Tuning an antibody Fv against a bacterial cupin domain

A tryptophan in a loop near the N-terminus is the most distinctive residue of this site on a bacterial cupin domain-containing protein. The structures and binding effects described here are all computed predictions, and none is measured.

Target: MNKYNISDFVRGWIVGGFEPTLFNTTDVEFAIQEFKKGDKEANHCHKIATEITVIVQGKALMKDMILNKGDIVKISPGEYTNFEALEDTTTAVIKLPGALNDKYLEE

Starting Fv: VH: QVQLQQSGAELVRPGTSVKISCKASGYTFTHRAAGWVKQRPGHGLEWIGDIDPKLSFPNYNEKFKGKATLTADTSSSTAYMQLSSLTSEDSAVYFCATFNRWSRYWGQGTTLTVSS VL: DIQMTQSSSSFSVSLGDRTTITCKASEDVYEELAWFQQKPGNAPRLLISGADLLQTGVPSRFSGSGSGKDYTLSITSLQTEDVATYYCQQTYDASRTFGGGTKLEIK

Co-folded model of the target and the binder:
């Protein structure tokens, strides 16, 4: 077995249809993402994938919902969401399927 | 090791259509998006769109909707771009590439000349 | 669509010098940015992914940096084979927008 670190990957994306990756696949995408307090991600959606986001540590705001450690959101295809870290926050993110080039912002 | 081999140069008349191919080797074809880029002489790179070959799901730059049609054949590991209703504005070099989140490999380019 | 702006269309530089090329996004692209080199008559070549991840086979004199909306490609000790046009591309959302390119020339 080989040892890796989250910093070896782009924005914590470990498994999926991209490079670098630990396992190249289109069945799923998986990330561990770290945010500093005040970090934000703009409103976006996925047209194909279902996203599941788990707050592993910290506190975040997503579409006016405050999320604490252990909270989970399931985001359907076509559903817009955003993100703001209210503390230093770590998330685990799964997308099913790992659709290629599936992130859309408002024009 | 990864190779994208494009079809040869095309000289065509206005109002016709052309189909450019991009044959992939050295990777699992369904694991990377096949993307297309336009470059006119003296101009920069312009993204046309890409296709998820497993899902047959294309994304288009709005500018190229109706102009370009992207398809993929997983049995031959070949991506295709059809350009329709050709005008002199379509004369360019067209590249295919593996367009994932972090695009890595490019084809050699296909020169299209639309005679006026 | 996210606009990508490379403010300089060309530079004239001396061999052995350090140079930098800048790329500004209209929106945060969260370090999901690539740099490409294109020499006349050739396809583009990926140099940097994820804003700072140097690709295999790219000389170590190339480096990338930046965050938010502002990104930089650096070339130390410029060589004759580095004469090319350099493009940034945001790889964050599905629009996959390129910058206008920056041409390096030798004085």
């Amino acid at each position: 077995m080989n040892k890796y670190n989250i910093s070896d990957f782009v924005r914590g994306w470990i498994v999926g249809g991209f490079e670098p990756t630990l396992f190249n696949t289109t069945d799923v995408e998986f990330a561990i993402q770290e945010f500093k307090k005040g970090d934000k991600e703009a409103n976006h959606c996925h047209k194909i994938a279902t996203e599941i986001t788990v707050i592993v540590q910290g506190k975040a705001l997503m579409k006016d919902m405050i999320l604490n450690k252990g909270d989970i959101v399931k985001i359907s295809p076509g559903e817009y969401t955003n993100f703001e870290a209210l503390e230093d926050t770590t998330t685990a993110v799964i997308k099913l399927p790992g659709a290629l080039n599936d992130k859309y912002l408002e024009e | 090791q990864v190779q994208l081999q494009q079809s040869g140069a095309e000289l065509v008349r206005p109002g016709t259509s052309v189909k450019i191919s991009c044959k992939a080797s050295g990777y699992t074809f369904t694991h990377r998006a096949a993307g297309w880029v336009k470059q006119r002489p003296g101009h920069g790179l312009e993204w046309i769109g890409d296709i998820d070959p497993k899902l047959s799901f294309p994304n288009y730059n709005e500018k190229f909707k109706g102009k370009a049609t992207l398809t993929a054949d997983t049995s031959s590991s070949t991506a295709y771009m059809q350009l329709s209703s050709l005008t002199s504005e379509d004369s360019a070099v067209y590249f295919c590439a593996t367009f994932n989140r972090w695009s890595r490999y490019w084809g050699q380019g296909t020169t299209l000349t639309v005679s006026s | 669509d996210i606009q990508m702006t490379q403010s300089s269309s060309s530079f004239s530089v001396s061999l052995g010098d350090r140079t930098t090329i800048t790329c500004k996004a209209s929106e945060d692209v969260y370090e999901e940015l690539a740099w490409f080199q294109q020499k006349p008559g050739n396809a583009p070549r990926l140099l940097i992914s994820g804003a700072d991840l140097l690709q295999t086979g790219v000389p170590s004199r190339f480096s990338g940096s930046g965050s938010g909306k502002d990104y930089t490609l650096s070339i130390t000790s410029l060589q004759t084979e580095d004469v090319a046009t350099y493009y940034c591309q945001q790889t964050y959302d599905a629009s996959r927008t390129f910058g206008g390119g920056t041409k390096l020339e030798i004085k």

H: and L: mark the antibody's heavy and light chains, numbered sequentially along each, and residues without a prefix belong to the target. At the start, CDR-H3 lies against that tryptophan, W13, and against F18, while CDR-H2 and CDR-L3 meet the loop from L100 to L105. Each variant is made from the template, the best design so far, and compared with it.

My guess, from the prediction, is that H:K54->S with L:Y92->L greatly weakens binding. In the template, H:K54 in CDR-H2 forms a salt bridge with D27, and L:Y92 in CDR-L3 hydrogen-bonds to E41 and rests against K103 and L105. Serine lacks the charge and leucine the hydroxyl, but the variant cannot be placed reliably, so the cause is uncertain.

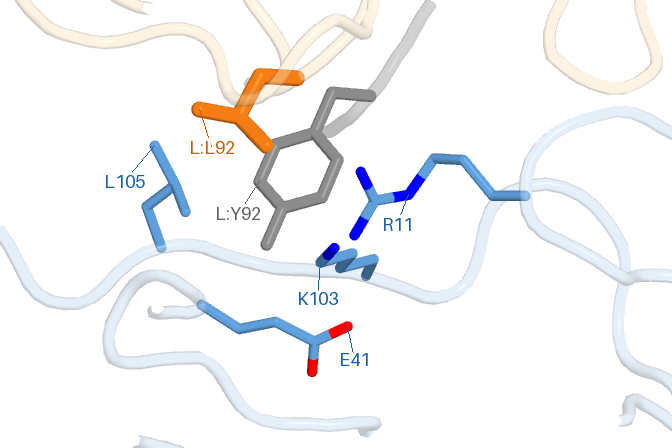
L:Y92->L near target R11, E41, K103 and L105, with the old side chain gray, the new one orange and target residues blue. Only one of the repeated predictions is pictured each time, with dashes for its possible hydrogen bonds; only those that persist from model to model count as bonds in the text.

Predicted affinity class for L:G50->A with L:Y92->K: compromised. L:G50 in CDR-L2 only grazes V10. Lysine at L:92 might be repelled by K103, though with no dependable model of the complex this is conjecture.

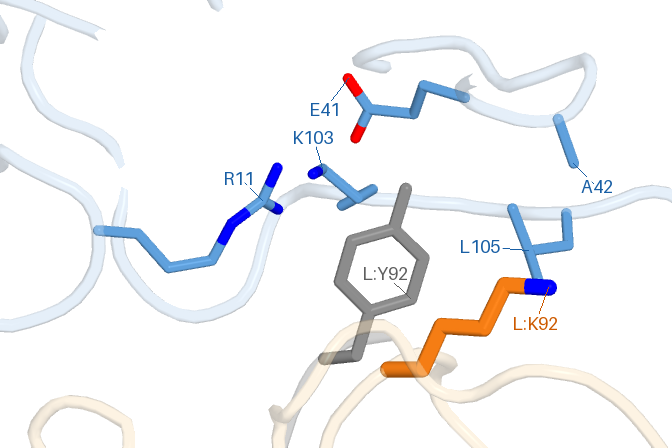
L:Y92->K laid onto the template's pose, near R11, E41, K103 and L105.

Predicted affinity for the target after H:H31->F with H:W102->P: greatly improved. Phenylalanine in CDR-H1 keeps the contact with N24 but loses histidine's hydrogen bond. In CDR-H3, proline gives up tryptophan's packing on V10, W13 and F18 and meets E19 instead. H:R101 loses W13 and its salt bridge to E29, while backbone hydrogen bonds form from H:R101 to E19 and from H:F99 to N101. A reseated loop may explain the gain, but neither mutation is tested alone. This variant becomes the template.

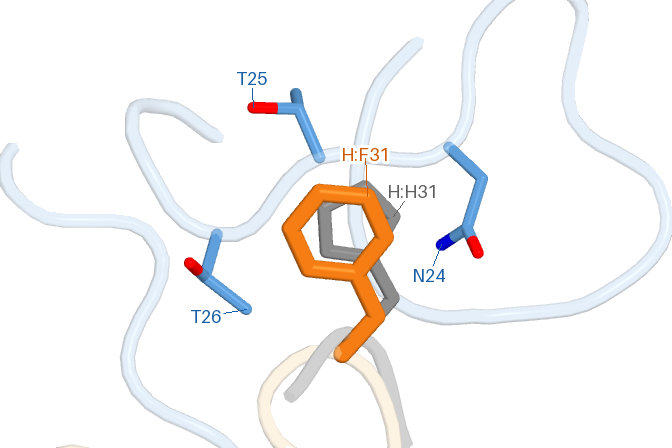
H:H31->F beside N24, T25 and T26.

In the L:D93->S, L:R96->G variant, predicted recognition of the target is poorer. Serine lies against L105 as aspartate does, but glycine cannot replace arginine's packing and hydrogen bond to N101. That loss is the likelier cause, despite new polar contacts elsewhere.

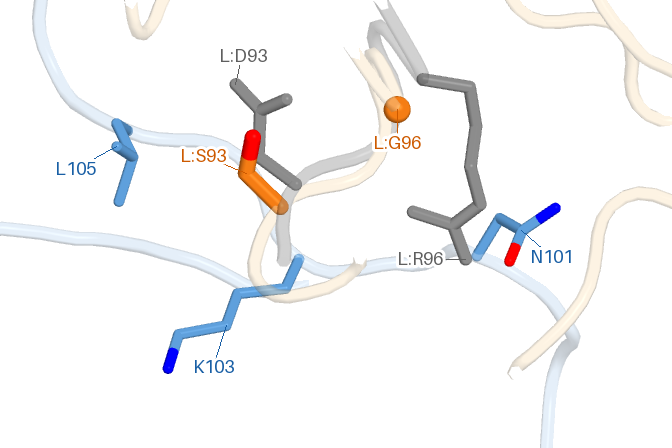
L:D93->S and L:R96->G with N101, K103 and L105.

I expect H:D52->P, H:R101->Y and L:Y30->S together to weaken binding greatly. In the template, H:D52 hydrogen-bonds to the L100 backbone, H:R101 lies on F18, and L:Y30 in CDR-L1 contacts R11, E41 and the A42 backbone. Three loops change at once and no trustworthy pose emerges, so the loss cannot be assigned.

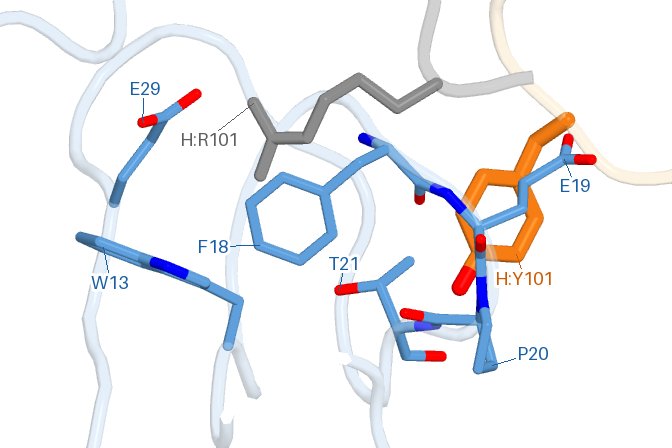
H:R101->Y laid onto the template's pose, near W13, F18, E19 and E29.

Predicted affinity class for H:F31->H, H:L55->V and L:D93->P: compromised. Histidine still meets N24 and proline still meets L105, while the shorter valine hardly reaches I48. Proline may also constrain CDR-L3, but these small contact changes identify no clear cause.

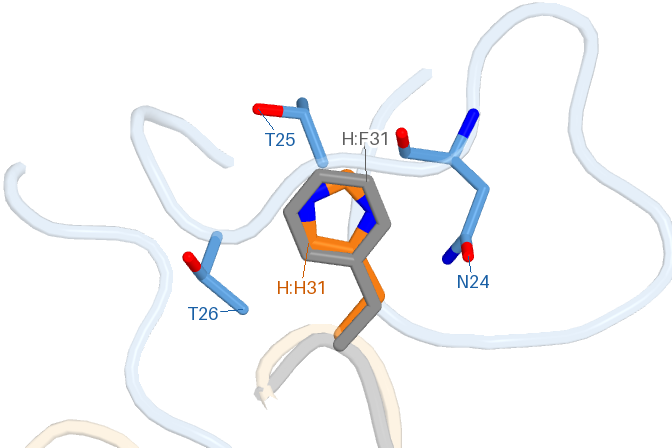
H:F31->H beside N24, T25 and T26.

Computed affinity for the target after H:P102->W, H:R104->F and L:Y92->D: improved. The restored tryptophan leaves E19 and spreads over V10, R11, W13 and F18, a surface suited to a broad ring. H:R104 loses its salt bridge to E19, and phenylalanine makes no lasting contact in its place. Aspartate at L:92 trades tyrosine's contacts with E41 and L105 for a salt bridge to K103. H:F31 now also reaches T25 and T26. All three mutations enter the template.

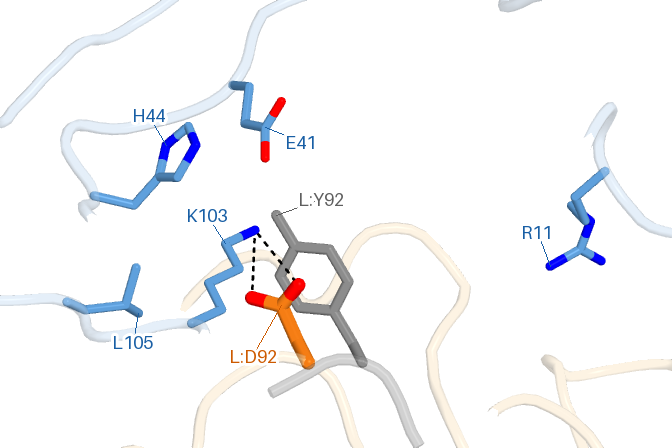
L:Y92->D among R11, E41, H44, K103 and L105.

In the H:F31->H, L:D92->Y variant, predicted recognition is about the same. Histidine regains its hydrogen bond to N24 but loses T25, and tyrosine exchanges the K103 salt bridge for its earlier contacts. The template stays, but the comparison is useful. This variant differs from the starting Fv only by H:R104->F, yet matches a template predicted to be well ahead of the start. That points to H:F104, although its contacts offer no explanation. It may help shape CDR-H3.

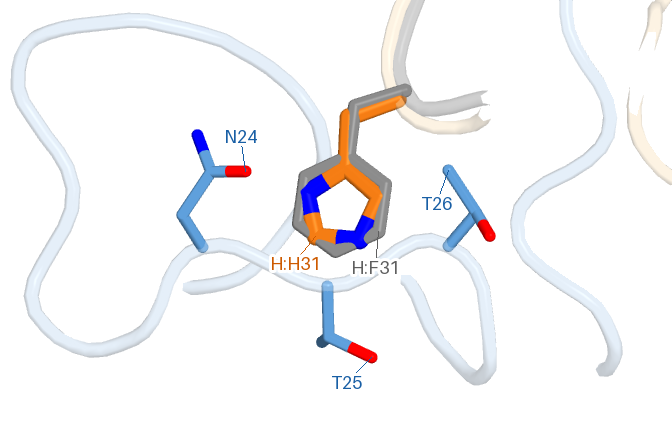
H:F31->H near N24, T25 and T26.

My guess, from the model, is that L:L33->V with L:A94->S leaves binding essentially unchanged. Neither residue at L:33 engages the target. L:94 holds N101 and K103 through its backbone, which serine does equally well while still lying against Y104. The template is kept.

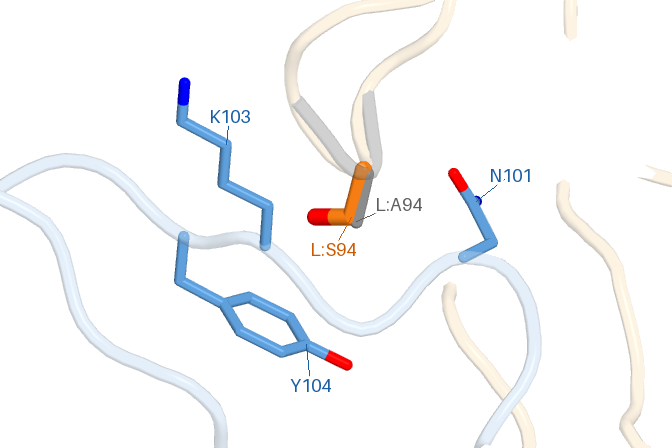
L:A94->S with N101, K103 and Y104.

Predicted affinity class for H:F99->Y, H:R101->V and L:D93->E: compromised. Tyrosine loses phenylalanine's contact with N101, while glutamate stays on L105. Valine keeps F18 but lacks arginine's reach to W13 and its salt bridge with E29, and neighboring H:W102 slips off W13 and F18. The disturbance in CDR-H3 probably outweighs any relief from removing a positive charge near K95.

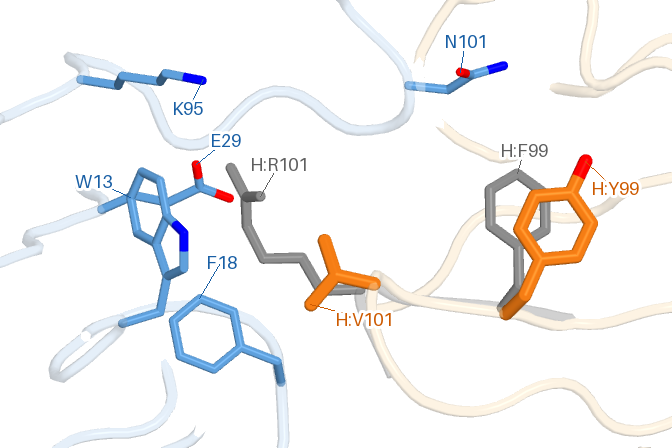
H:R101->V and H:F99->Y with W13, F18, E29, K95 and N101.

Modelled affinity for the target after H:F57->W with L:D52->N: essentially unchanged. The larger ring covers the same K47 and I48. Neutral asparagine gives up the salt bridge to R11 at little apparent cost, perhaps because L:E31 also pairs with that arginine. Neither mutation is kept.

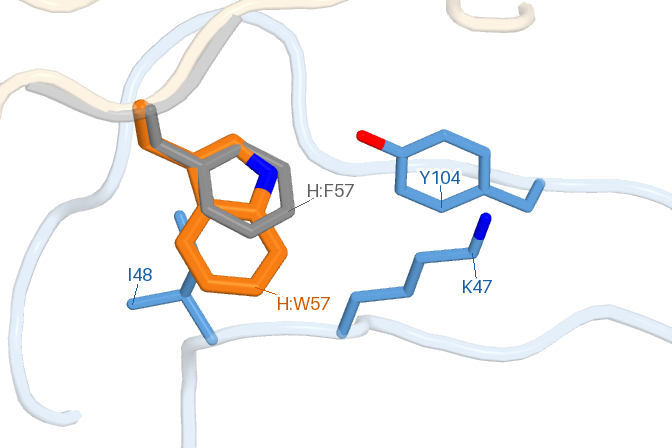
H:F57->W near K47, I48 and Y104.

In the H:F31->D, H:L55->P, L:E31->Y variant, predicted recognition is poorer. Aspartate only brushes the area that phenylalanine covers, and proline leaves I48. Tyrosine touches R11 without glutamate's salt bridge or backbone hydrogen bond. H:K54 also loses T26 and D27, possibly because the adjacent proline bends CDR-H2. Any of these could contribute.

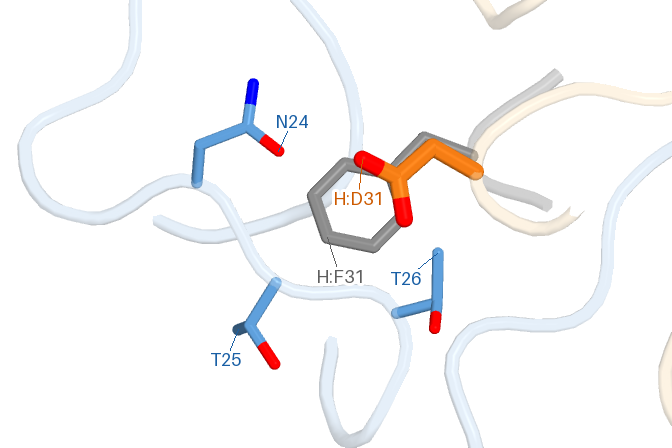
H:F31->D beside N24, T25 and T26.

I expect H:T30->V, H:N100->S and L:D93->E to leave binding much as it is. H:30 remains at the fringe near T26, serine keeps asparagine's contact with F18, and glutamate adds K103 to its contact with L105. The template stays. Since L:D93->E is tolerated here, the earlier loss in its company more likely arises at H:99 or H:101.

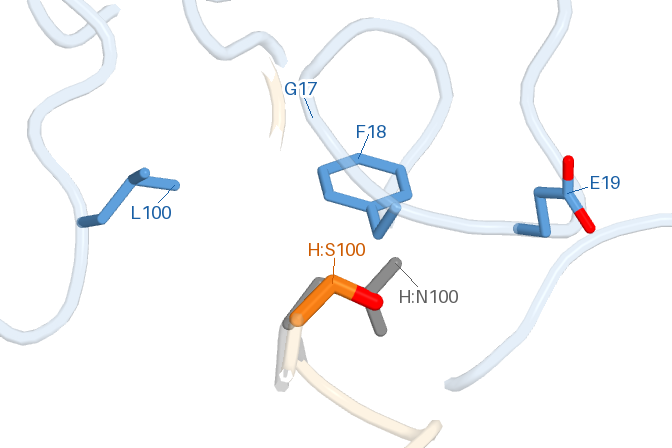
H:N100->S with G17, F18, E19 and L100.

Predicted affinity class for H:K54->R with L:D52->T: essentially unaltered, so the template stands. Arginine preserves the D27 salt bridge and engages T26 more closely. Threonine lets go of R11, and L:E32 picks up a salt bridge to it, suggesting that the acidic residues here can cover for one another.

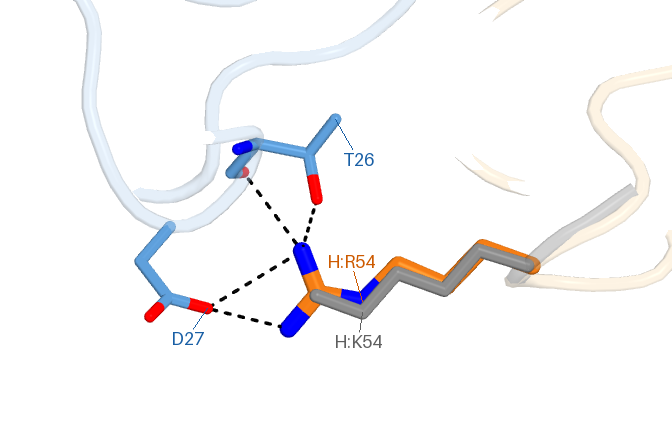
H:K54->R with T26 and D27.

Computed affinity for the target after H:L55->T with L:D52->E: about the same, and neither is adopted. Threonine scarcely reaches I48, and glutamate fails to hold R11 despite its charge. Both original contacts therefore look dispensable.

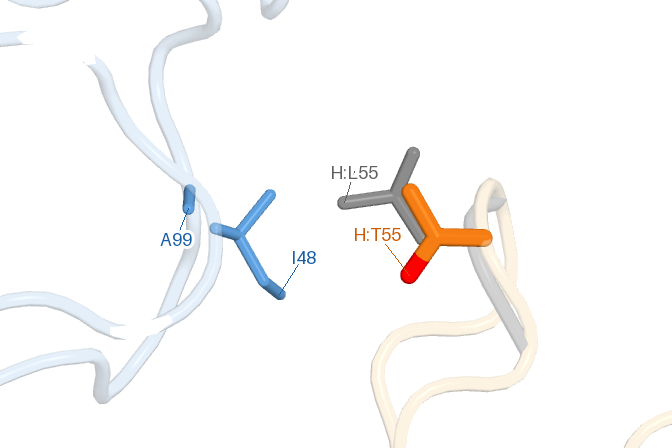
H:L55->T near I48 and A99.

In the H:F31->H, H:N100->G, L:D92->L variant, predicted recognition is poorer. Histidine again hydrogen-bonds to N24 and misses T25. Glycine loses F18, as does H:W102, perhaps because the loop is more flexible. Leucine touches L105 but offers neither aspartate's salt bridge nor tyrosine's hydrogen bond. Histidine is tolerated in an earlier variant of this template, so the other two mutations are the stronger suspects.

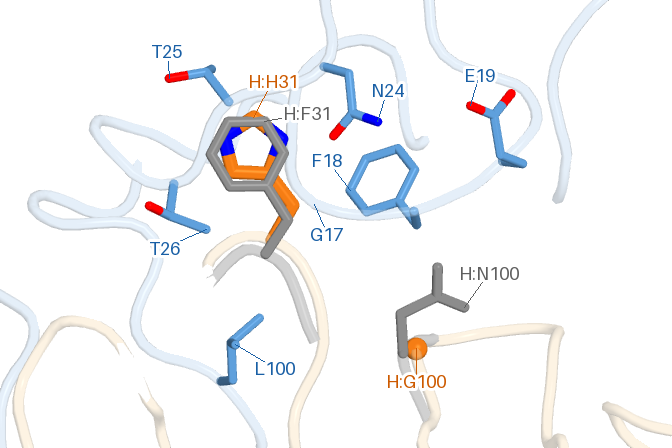
H:F31->H and H:N100->G with G17, F18, N24, T25, T26 and L100.

The best design is this template, which carries H:H31->F, H:R104->F and L:Y92->D. Its modelled interface is confident, and it is predicted to bind far better than the starting Fv.

Final Fv: VH: QVQLQQSGAELVRPGTSVKISCKASGYTFTFRAAGWVKQRPGHGLEWIGDIDPKLSFPNYNEKFKGKATLTADTSSSTAYMQLSSLTSEDSAVYFCATFNRWSFYWGQGTTLTVSS VL: DIQMTQSSSSFSVSLGDRTTITCKASEDVYEELAWFQQKPGNAPRLLISGADLLQTGVPSRFSGSGSGKDYTLSITSLQTEDVATYYCQQTDDASRTFGGGTKLEIK

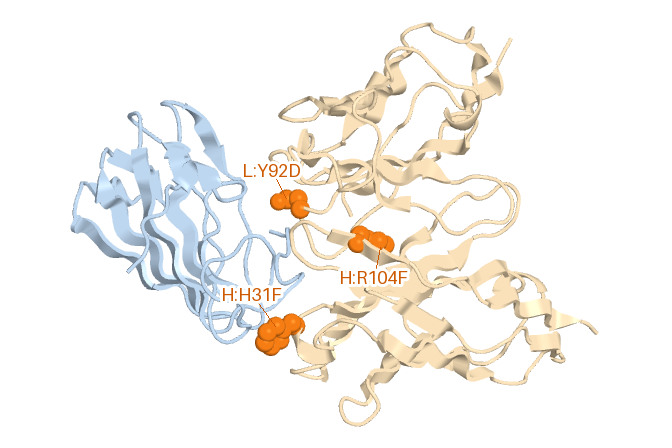
The final complex, with the target pale blue, the Fv pale orange and side chains that differ from the start as orange spheres.

The predictions favor a CDR-H3 that lies against the patch around W13 and F18, with arginine at H:101 reaching E29, a small polar residue at H:100 and phenylalanine at H:104, away from the target. Tryptophan at H:102 covers this patch, although proline also serves in a different arrangement. On the loop from L100 to L105, they favor arginine at L:96 against N101, a small residue at L:94, and either aspartate for K103 or tyrosine for E41 at L:92. A ring at H:31, a positive charge at H:54 facing D27 and an acidic partner for R11 complete the interface, while L:52, H:55 and H:57 allow some variation.

Changes to avoid, on the evidence of combined mutations, are glycine at L:96 or H:100, replacement of H:R101, leucine or lysine at L:92, and proline in CDR-H2.